Q: The target is the acetolactate synthase small subunit from Spirochaeta lutea: MHKERALKSQSKHLVSVYVQDGPGVSIRIALVFARRGYNIESFVGSETNKPGFSLVNIVASGDQEVLHQIINQLNRLVNVLEAREIDPKQTLQRELVLFKVNVDAEQRPEAVMIAQAAGCEIIEVLPEYISLQCVGTSEKIDGVVRIFSDFGIRELMRTGKVFLSR

The starting binder is a nanobody: EVQLVESGGGLVQAGESLRLSCAASGSTGIFYYSGWYRQPPGKQREGVAAILSDGNAYYAESVKGRFAISKANAKNTVYLQMNSLRPEDTAVYYCKVIDRDGAYWGQGTQVTVSS

This is the structural model for those sequences.
């Protein structure tokens, strides 16, 4: 059972897809993963410093052997100039989180102190909650979210990883 | 379960120094947050200083330049060095830590600063 579960165990992979912009490119990329049973954990795309060209950063989990097939299929798409796996140990990586933390007037000074110590930006202060921004590695974001969970997180949105090869 | 024991409180004259310690015991991992709080007589508890797992520290404006928070990870101990104490610093001082599993408070240690 443990060995079978390990063989079916999924690992996280960082995939960079350099594309020429066009209608439906994002959907076609996502379908390559979906058709092969890969779970996409984050999908972040934006225009590069060359207009008309975009970089798509994908974090996905699945079988390593299947990933090779996914990369090959991505490289065959008409708008894709290059798709490759990125070594997570050799990346520049950042993530942003926006979140609202339940605080009353009595708890607010503590929440503000923690936010300042964590390097978070306070965006809003309202009677029932404060709104915060934090930027950092995914590990830093995980820690910050854990700290504020004791107050109660009203809502939270993370961008997913933005990464570049070193 | 994490248990916190504060020590180092006492009676001192204005201008003197004290060092508070908060020793954590039990099965512990890394603390994401360690902080000192105080409750002056007849007032609400207020934050004094905090230190995060990366070593970043924050201080209340009323204690900046006089107090220093630090930690000794090998001893699971958080310190508050309090210099140039004033009668207004008189309070029960509490430590708070947060790890993966929860938030924990100490029982407090009395600091009294006489003029």
């Amino acid at each position: 059972m443990h060995k079978e579960r390990a063989l079916k165990s999924q690992s996280k992979h960082l995939v960079s897809v350099y594309v020429q912009d066009g209608p439906g490119v994002s959907i076609r990329i996502a379908l390559v993963f979906a058709r092969r049973g890969y779970n996409i954990e984050s999908f972040v795309g934006s225009e590069t410093n060359k207009p008309g060209f975009s970089l798509v950063n994908i974090v996905a989990s699945g079988d390593q052997e299947v990933l090779h097939q996914i990369i090959n299929q991505l490289n065959r798409l008409v708008n894709v100039l290059e798709a490759r796996e990125i070594d997570p140990k050799q990346t520049l990586q950042r993530e942003l989180v926006l979140f609202k933390v339940n605080v009353d007037a009595e708890q607010r000074p503590e929440a503000v102190m923690i936010a300042q110590a964590a390097g978070c930006e306070i965006i809003e202060v309202l009677p029932e909650y404060i709104s915060l921004q934090c930027v950092g590695t995914s590990e830093k974001i995980d820690g910050v979210v854990r700290i504020f969970s004791d107050f109660g997180i009203r809502e939270l949105m993370r961008t997913g990883k933005v990464f570049l090869s070193r | 379960e994490v248990q916190l024991v504060e020590s180092g409180g006492g009676l001192v004259q204005a201008g003197e120094s004290l060092r508070l310690s908060c020793a954590a015991s039990g099965s512990t991992g890394i603390f994401y947050y360690s902080g000192w709080y105080r409750q002056p007589p007849g007032k609400q508890r207020e934050g004094v200083a905090a230190i995060l797992s990366d070593g970043n520290a924050y201080y209340a404006e009323s204690v900046k330049g006089r107090f220093a928070i630090s930690k000794a990870n090998a001893k699971n101990t958080v310190y508050l060095q309090m210099n140039s104490l004033r009668p207004e610093d008189t309070a029960v001082y509490y430590c708070k830590v947060i790890d993966r599993d929860g938030a924990y408070w100490g029982q407090g240690t009395q600091v009294t600063v006489s003029s």

Where do they meet?

A: On a mostly helical surface. The binder's Y32, Y33 and I98 gather around target I147, while its L52 and Y58 cover the stretch from target M113 to A118. Binder Y37 and K96 engage target E110, and the CDR3 backbone hydrogen-bonds to target R146. Numbering is sequential along each chain, with no antibody scheme. All structures and binding effects here are computed, not measured.

Q: True or false: Y to S at binder position 32 strengthens binding.

A: False; predicted binding gets weaker. This CDR1 tyrosine lies against target R146 and I147, and with serine the candidate cannot be placed reliably. Serine is probably too small to cover that surface.

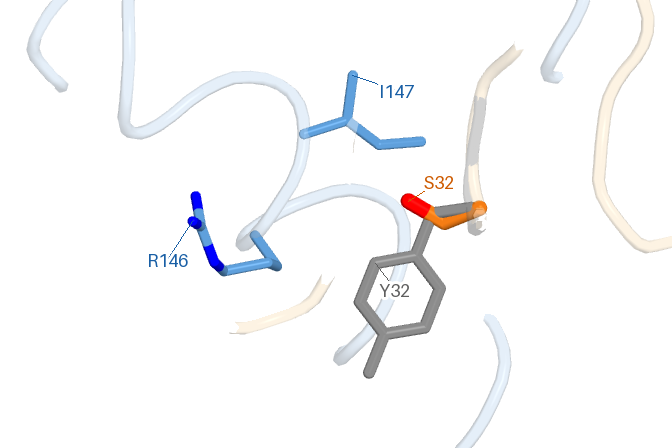
Y to S at position 32, overlaid on the earlier pose, with the old side chain gray, the new one orange and target R146 and I147 blue. Throughout, dashed lines are the polar contacts of just the one model drawn; some don't hold up in repeat predictions, and the text doesn't count them.

Q: What's the verdict on Y to M at position 32 with L to N at position 52?

A: Unfavorable: weaker predicted binding, with an uncertain pose. The ring at 32 goes again, and a polar amide replaces the CDR2 leucine resting on target A117 and A118. Either change could cost nonpolar contact.

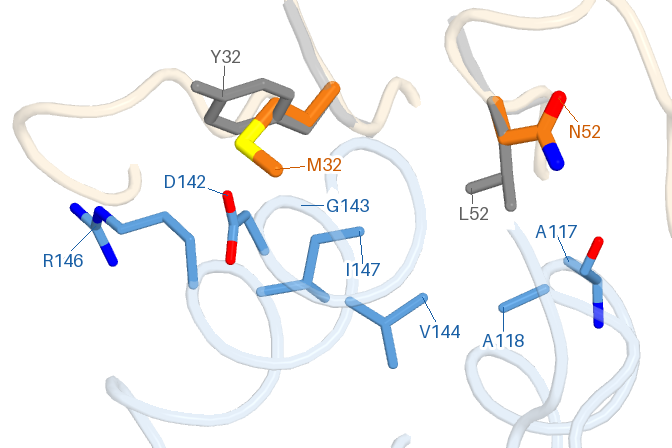
Y to M at position 32 and L to N at position 52, overlaid on the earlier pose near target A117, A118, R146 and I147.

Q: Does G to Q at position 102 help or hurt?

A: It hurts in the prediction. Binder G102 only grazes target R146, yet no dependable pose emerges with glutamine. CDR3 may need glycine's small size or flexibility here.

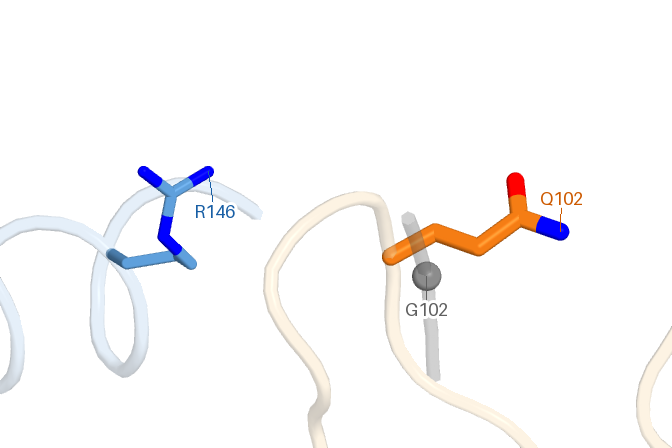
G to Q at position 102, beside target R146.

Q: Is K to L at position 96, with D to E at position 101, a gain or a loss?

A: A predicted loss, with no clear binding arrangement. Leucine cannot keep binder K96's salt bridge to target E110, whereas binder D101 hardly meets target R146. The lost charge is the likelier cause, though it is not isolated.

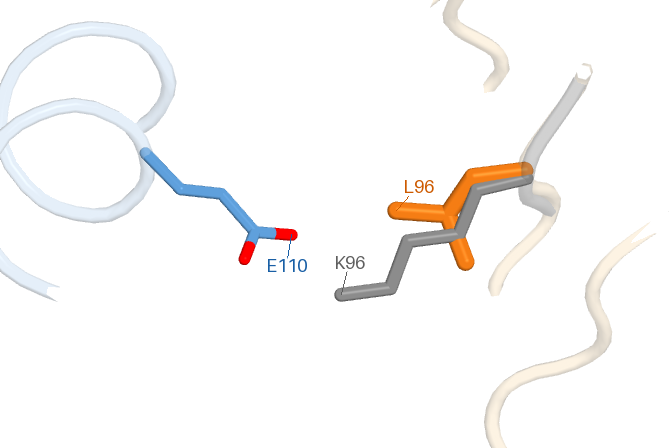
K to L at position 96, overlaid on the earlier pose beside target E110.

Q: True or false: Y to R at position 32 with Y to L at position 33 improves binding.

A: False; binding is expected to weaken, and the pose is doubtful. The two tyrosines cover target I114, R146 and I147. Removing both rings probably thins that packing, and the new arginine may repel R146.

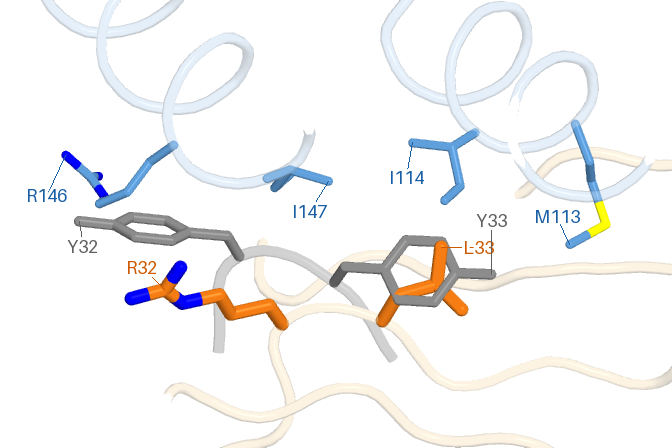
Y to R at position 32 and Y to L at position 33, with target M113, I114, R146 and I147.

Q: What's the verdict on A to D at position 50 with D to N at position 101?

A: Unfavorable: computed binding weakens, and the candidate has no trustworthy placement. Binder A50 and D101 lightly touch target M113 and R146, respectively. A charge beside the nonpolar methionine may be costly, but the two effects cannot be separated.

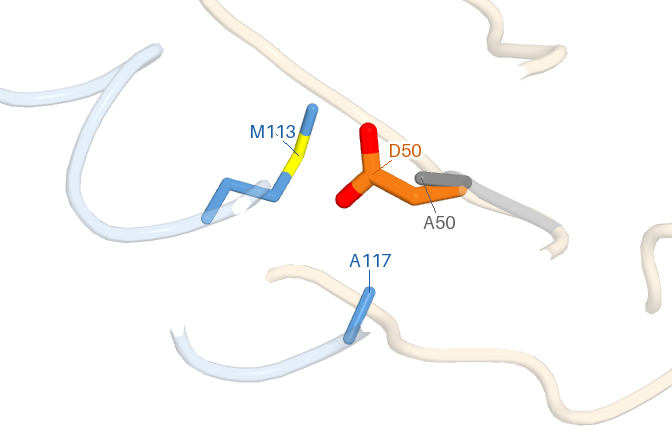
A to D at position 50, overlaid on the earlier pose near target M113 and A117.

Q: Does D to N at position 99 help or hurt?

A: Neither, by prediction. Both residues hydrogen-bond to target R146 through the backbone, which plausibly makes the side chain's charge unimportant. The starting nanobody remains the best design so far.

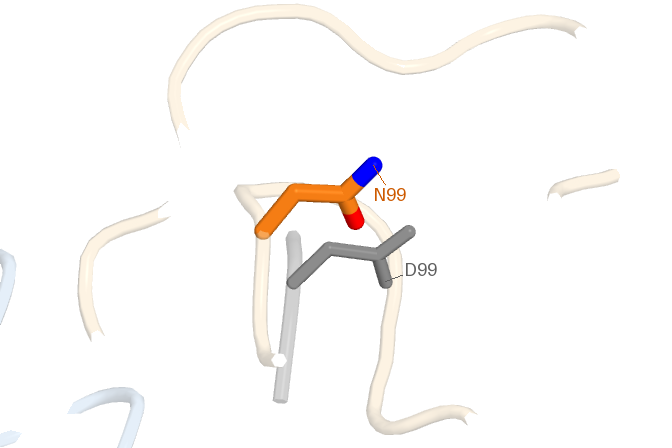
D to N at position 99, with no target residue near enough to show.

Q: Is A to T at both positions 57 and 103 a gain or a loss?

A: A large predicted gain, and both mutations are carried forward. Binder A103 only brushes target D150; threonine sits against it and hydrogen-bonds to both D150 and target R146. The backbone of binder G102 also gains a bond to R146. A hydroxyl can both donate and accept hydrogen bonds, which suits this charged pair. Position 57 has no steady target contact before or after, so 103 looks more influential, although neither mutation is tested alone.

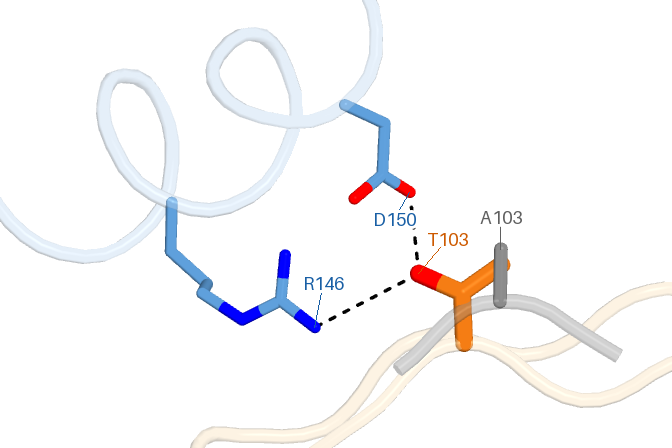
A to T at position 103, with target R146 and D150.

Q: True or false: N to G at position 56 strengthens binding.

A: True, modelled binding improves, making this the best design so far. Either residue just skims target A117, and the differences lie elsewhere in CDR2. Binder L52 reaches target I147 and binder D54 forms a salt bridge with target K140, while binder Y58 loses its hydrogen bond to target Q116. Glycine's backbone freedom may let the loop settle more favorably.

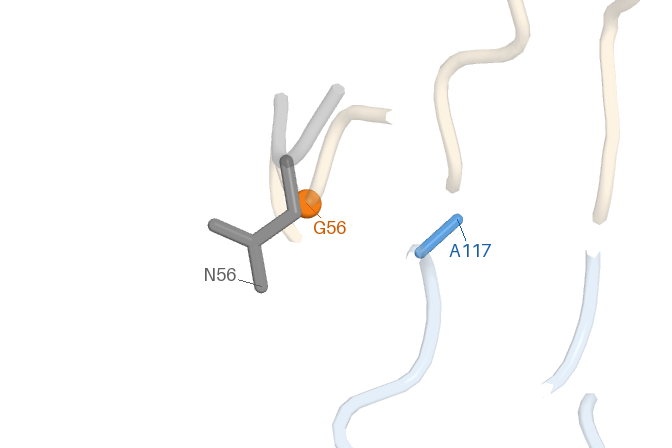
N to G at position 56, beside target A117.

Q: What's the verdict on G to S at position 56?

A: Unfavorable: weaker predicted binding, so glycine stays. Serine also skims target A117, but the new contacts with target K140 and I147 vanish, and binder Y58 regains its bond to target Q116. That reversal supports the idea that position 56 acts through loop shape.

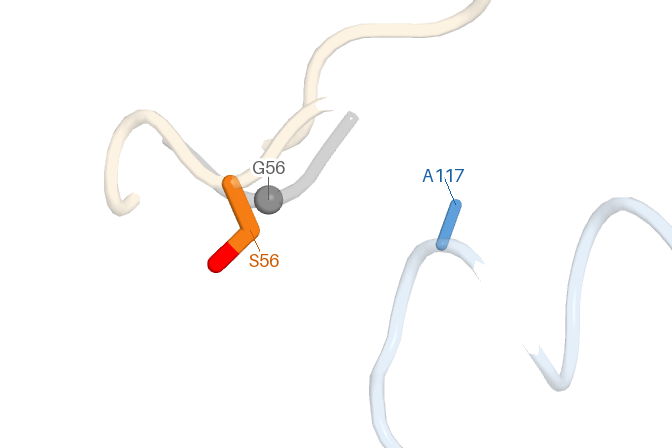
G to S at position 56, beside target A117.

Q: Does G to P at position 56 with T to G at position 103 help or hurt?

A: It is predicted to hurt badly, leaving no credible pose. Glycine lacks the hydroxyl that binder T103 offers target R146 and D150, and proline restricts a CDR2 backbone that seems to need freedom. Both could contribute.

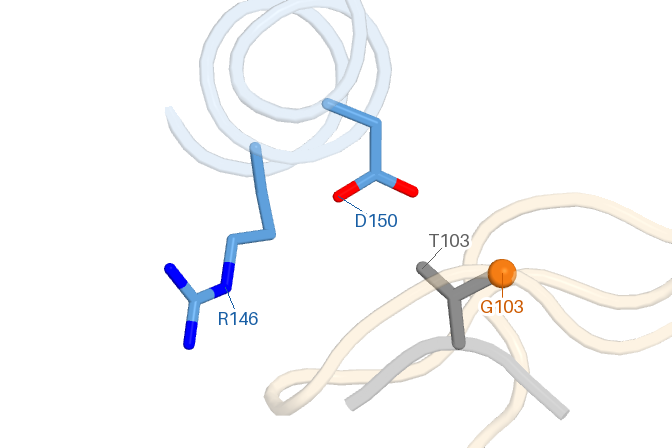
T to G at position 103, with target R146 and D150.

Q: Is Y to P at position 32, with R to K at position 100, a gain or a loss?

A: A loss, as computed. Proline keeps the tyrosine's contacts with target G143 and I147 but no longer reaches target R146. Lysine preserves position 100's backbone bond to R146, so suspicion falls mainly on the proline.

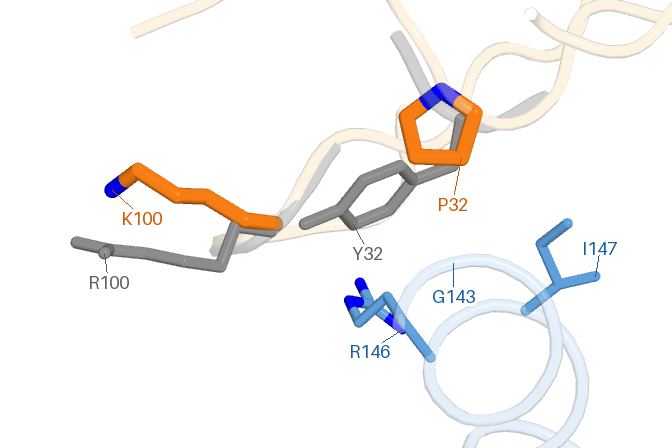
Y to P at position 32 and R to K at position 100, with target G143, R146 and I147.

Q: True or false: D to Y at position 101 strengthens binding.

A: False; predicted binding is essentially unchanged. Like aspartate, tyrosine makes only glancing contact with target R146.

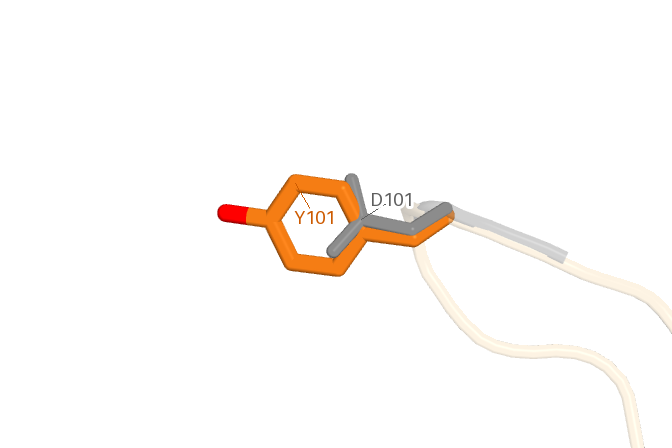
D to Y at position 101, with no target residue near enough to show.

Q: What's the verdict on D to W at position 101?

A: Indifferent: no real change is predicted. The larger ring still sits at the fringe of target R146, apparently adding no useful packing.

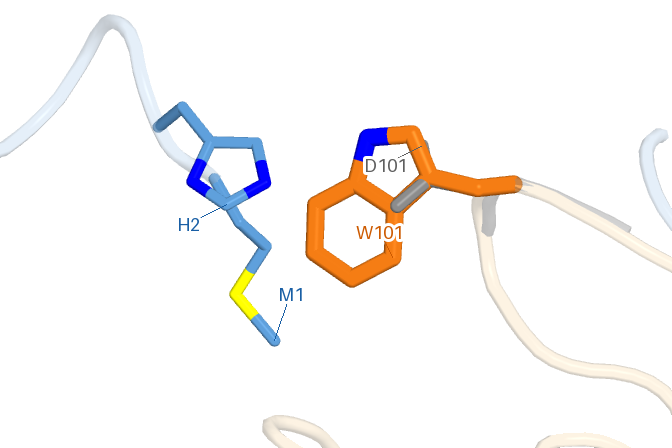
D to W at position 101, with target M1 and H2.

Q: Does D to G at position 101 help or hurt?

A: Neither, as modelled. The faint contact with target R146 persists without a side chain, suggesting that size and charge matter little here. Aspartate stays.

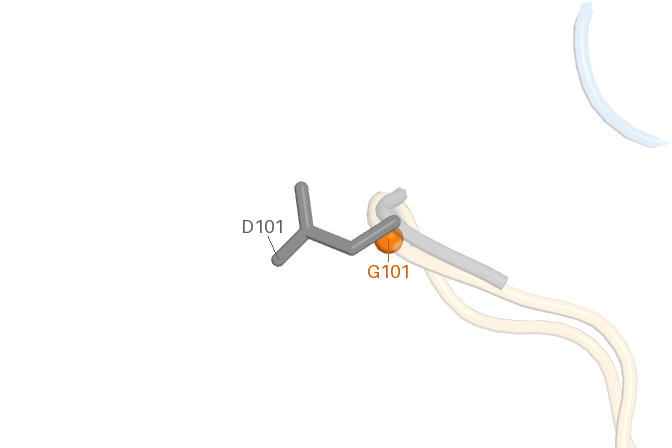
D to G at position 101, with no target residue near enough to show.

Q: Is Y to G at position 58 a gain or a loss?

A: A predicted gain, and the mutation is kept. Tyrosine lies against target M113, Q116 and A117, which glycine scarcely reaches, and binder Y37 also loses contact with M113. However, the backbone of binder Y59 now hydrogen-bonds to Q116. Removing the ring may let the main chain approach, though the contacts do not fully explain why this outweighs the lost packing.

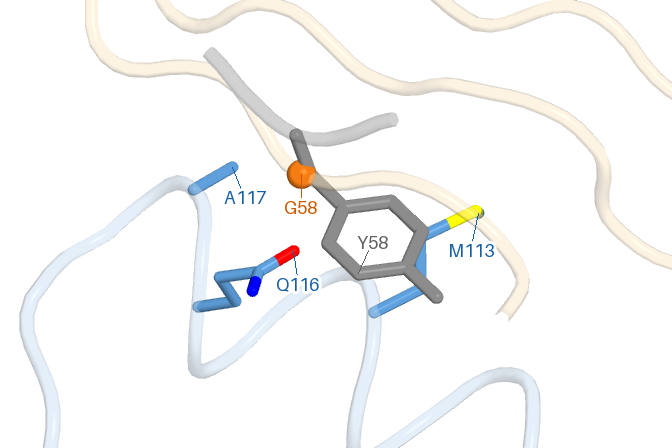
Y to G at position 58, with target M113, Q116 and A117.

Q: Which design is best overall?

A: The one combining N to G at position 56, Y to G at position 58, and A to T at positions 57 and 103. Its predicted binding is far better than the starting nanobody's, and its interface is modelled with confidence.

Its sequence is: EVQLVESGGGLVQAGESLRLSCAASGSTGIFYYSGWYRQPPGKQREGVAAILSDGGTGYAESVKGRFAISKANAKNTVYLQMNSLRPEDTAVYYCKVIDRDGTYWGQGTQVTVSS

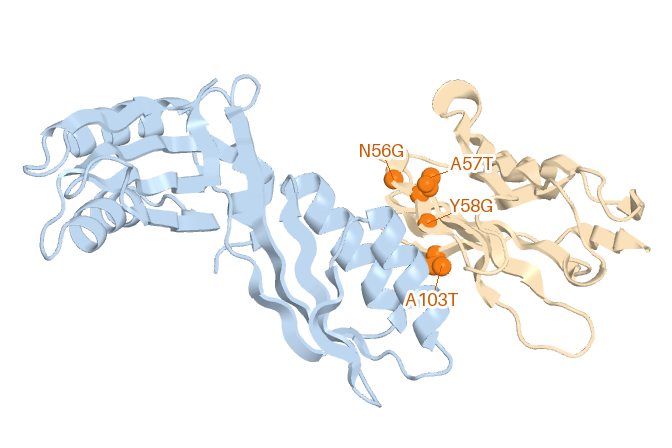
The final complex, with the target pale blue, the binder pale orange and the side chains that differ from the start as orange spheres.

Q: What does this target want from a binder?

A: The predictions favor aromatic and nonpolar cover around target I147, supplied by binder Y32, Y33, L52 and I98, with the small A50 against target M113. Polar partners surround that patch: binder K96 and Y37 for target E110, binder Q44 for target E106, and binder D54 for target K140. Target R146 takes hydrogen bonds from the CDR3 backbone and, together with target D150, appears to suit a small hydroxyl-bearing residue at binder position 103.

They also favor glycine at binder positions 56, 58 and 102, probably to let the backbone fit, while position 101 tolerates very different side chains without benefit. They argue against replacing Y32 and, more tentatively because those mutations come in pairs, against removing the charge at 96 or the ring at 33, or putting polar side chains at 50 and 52.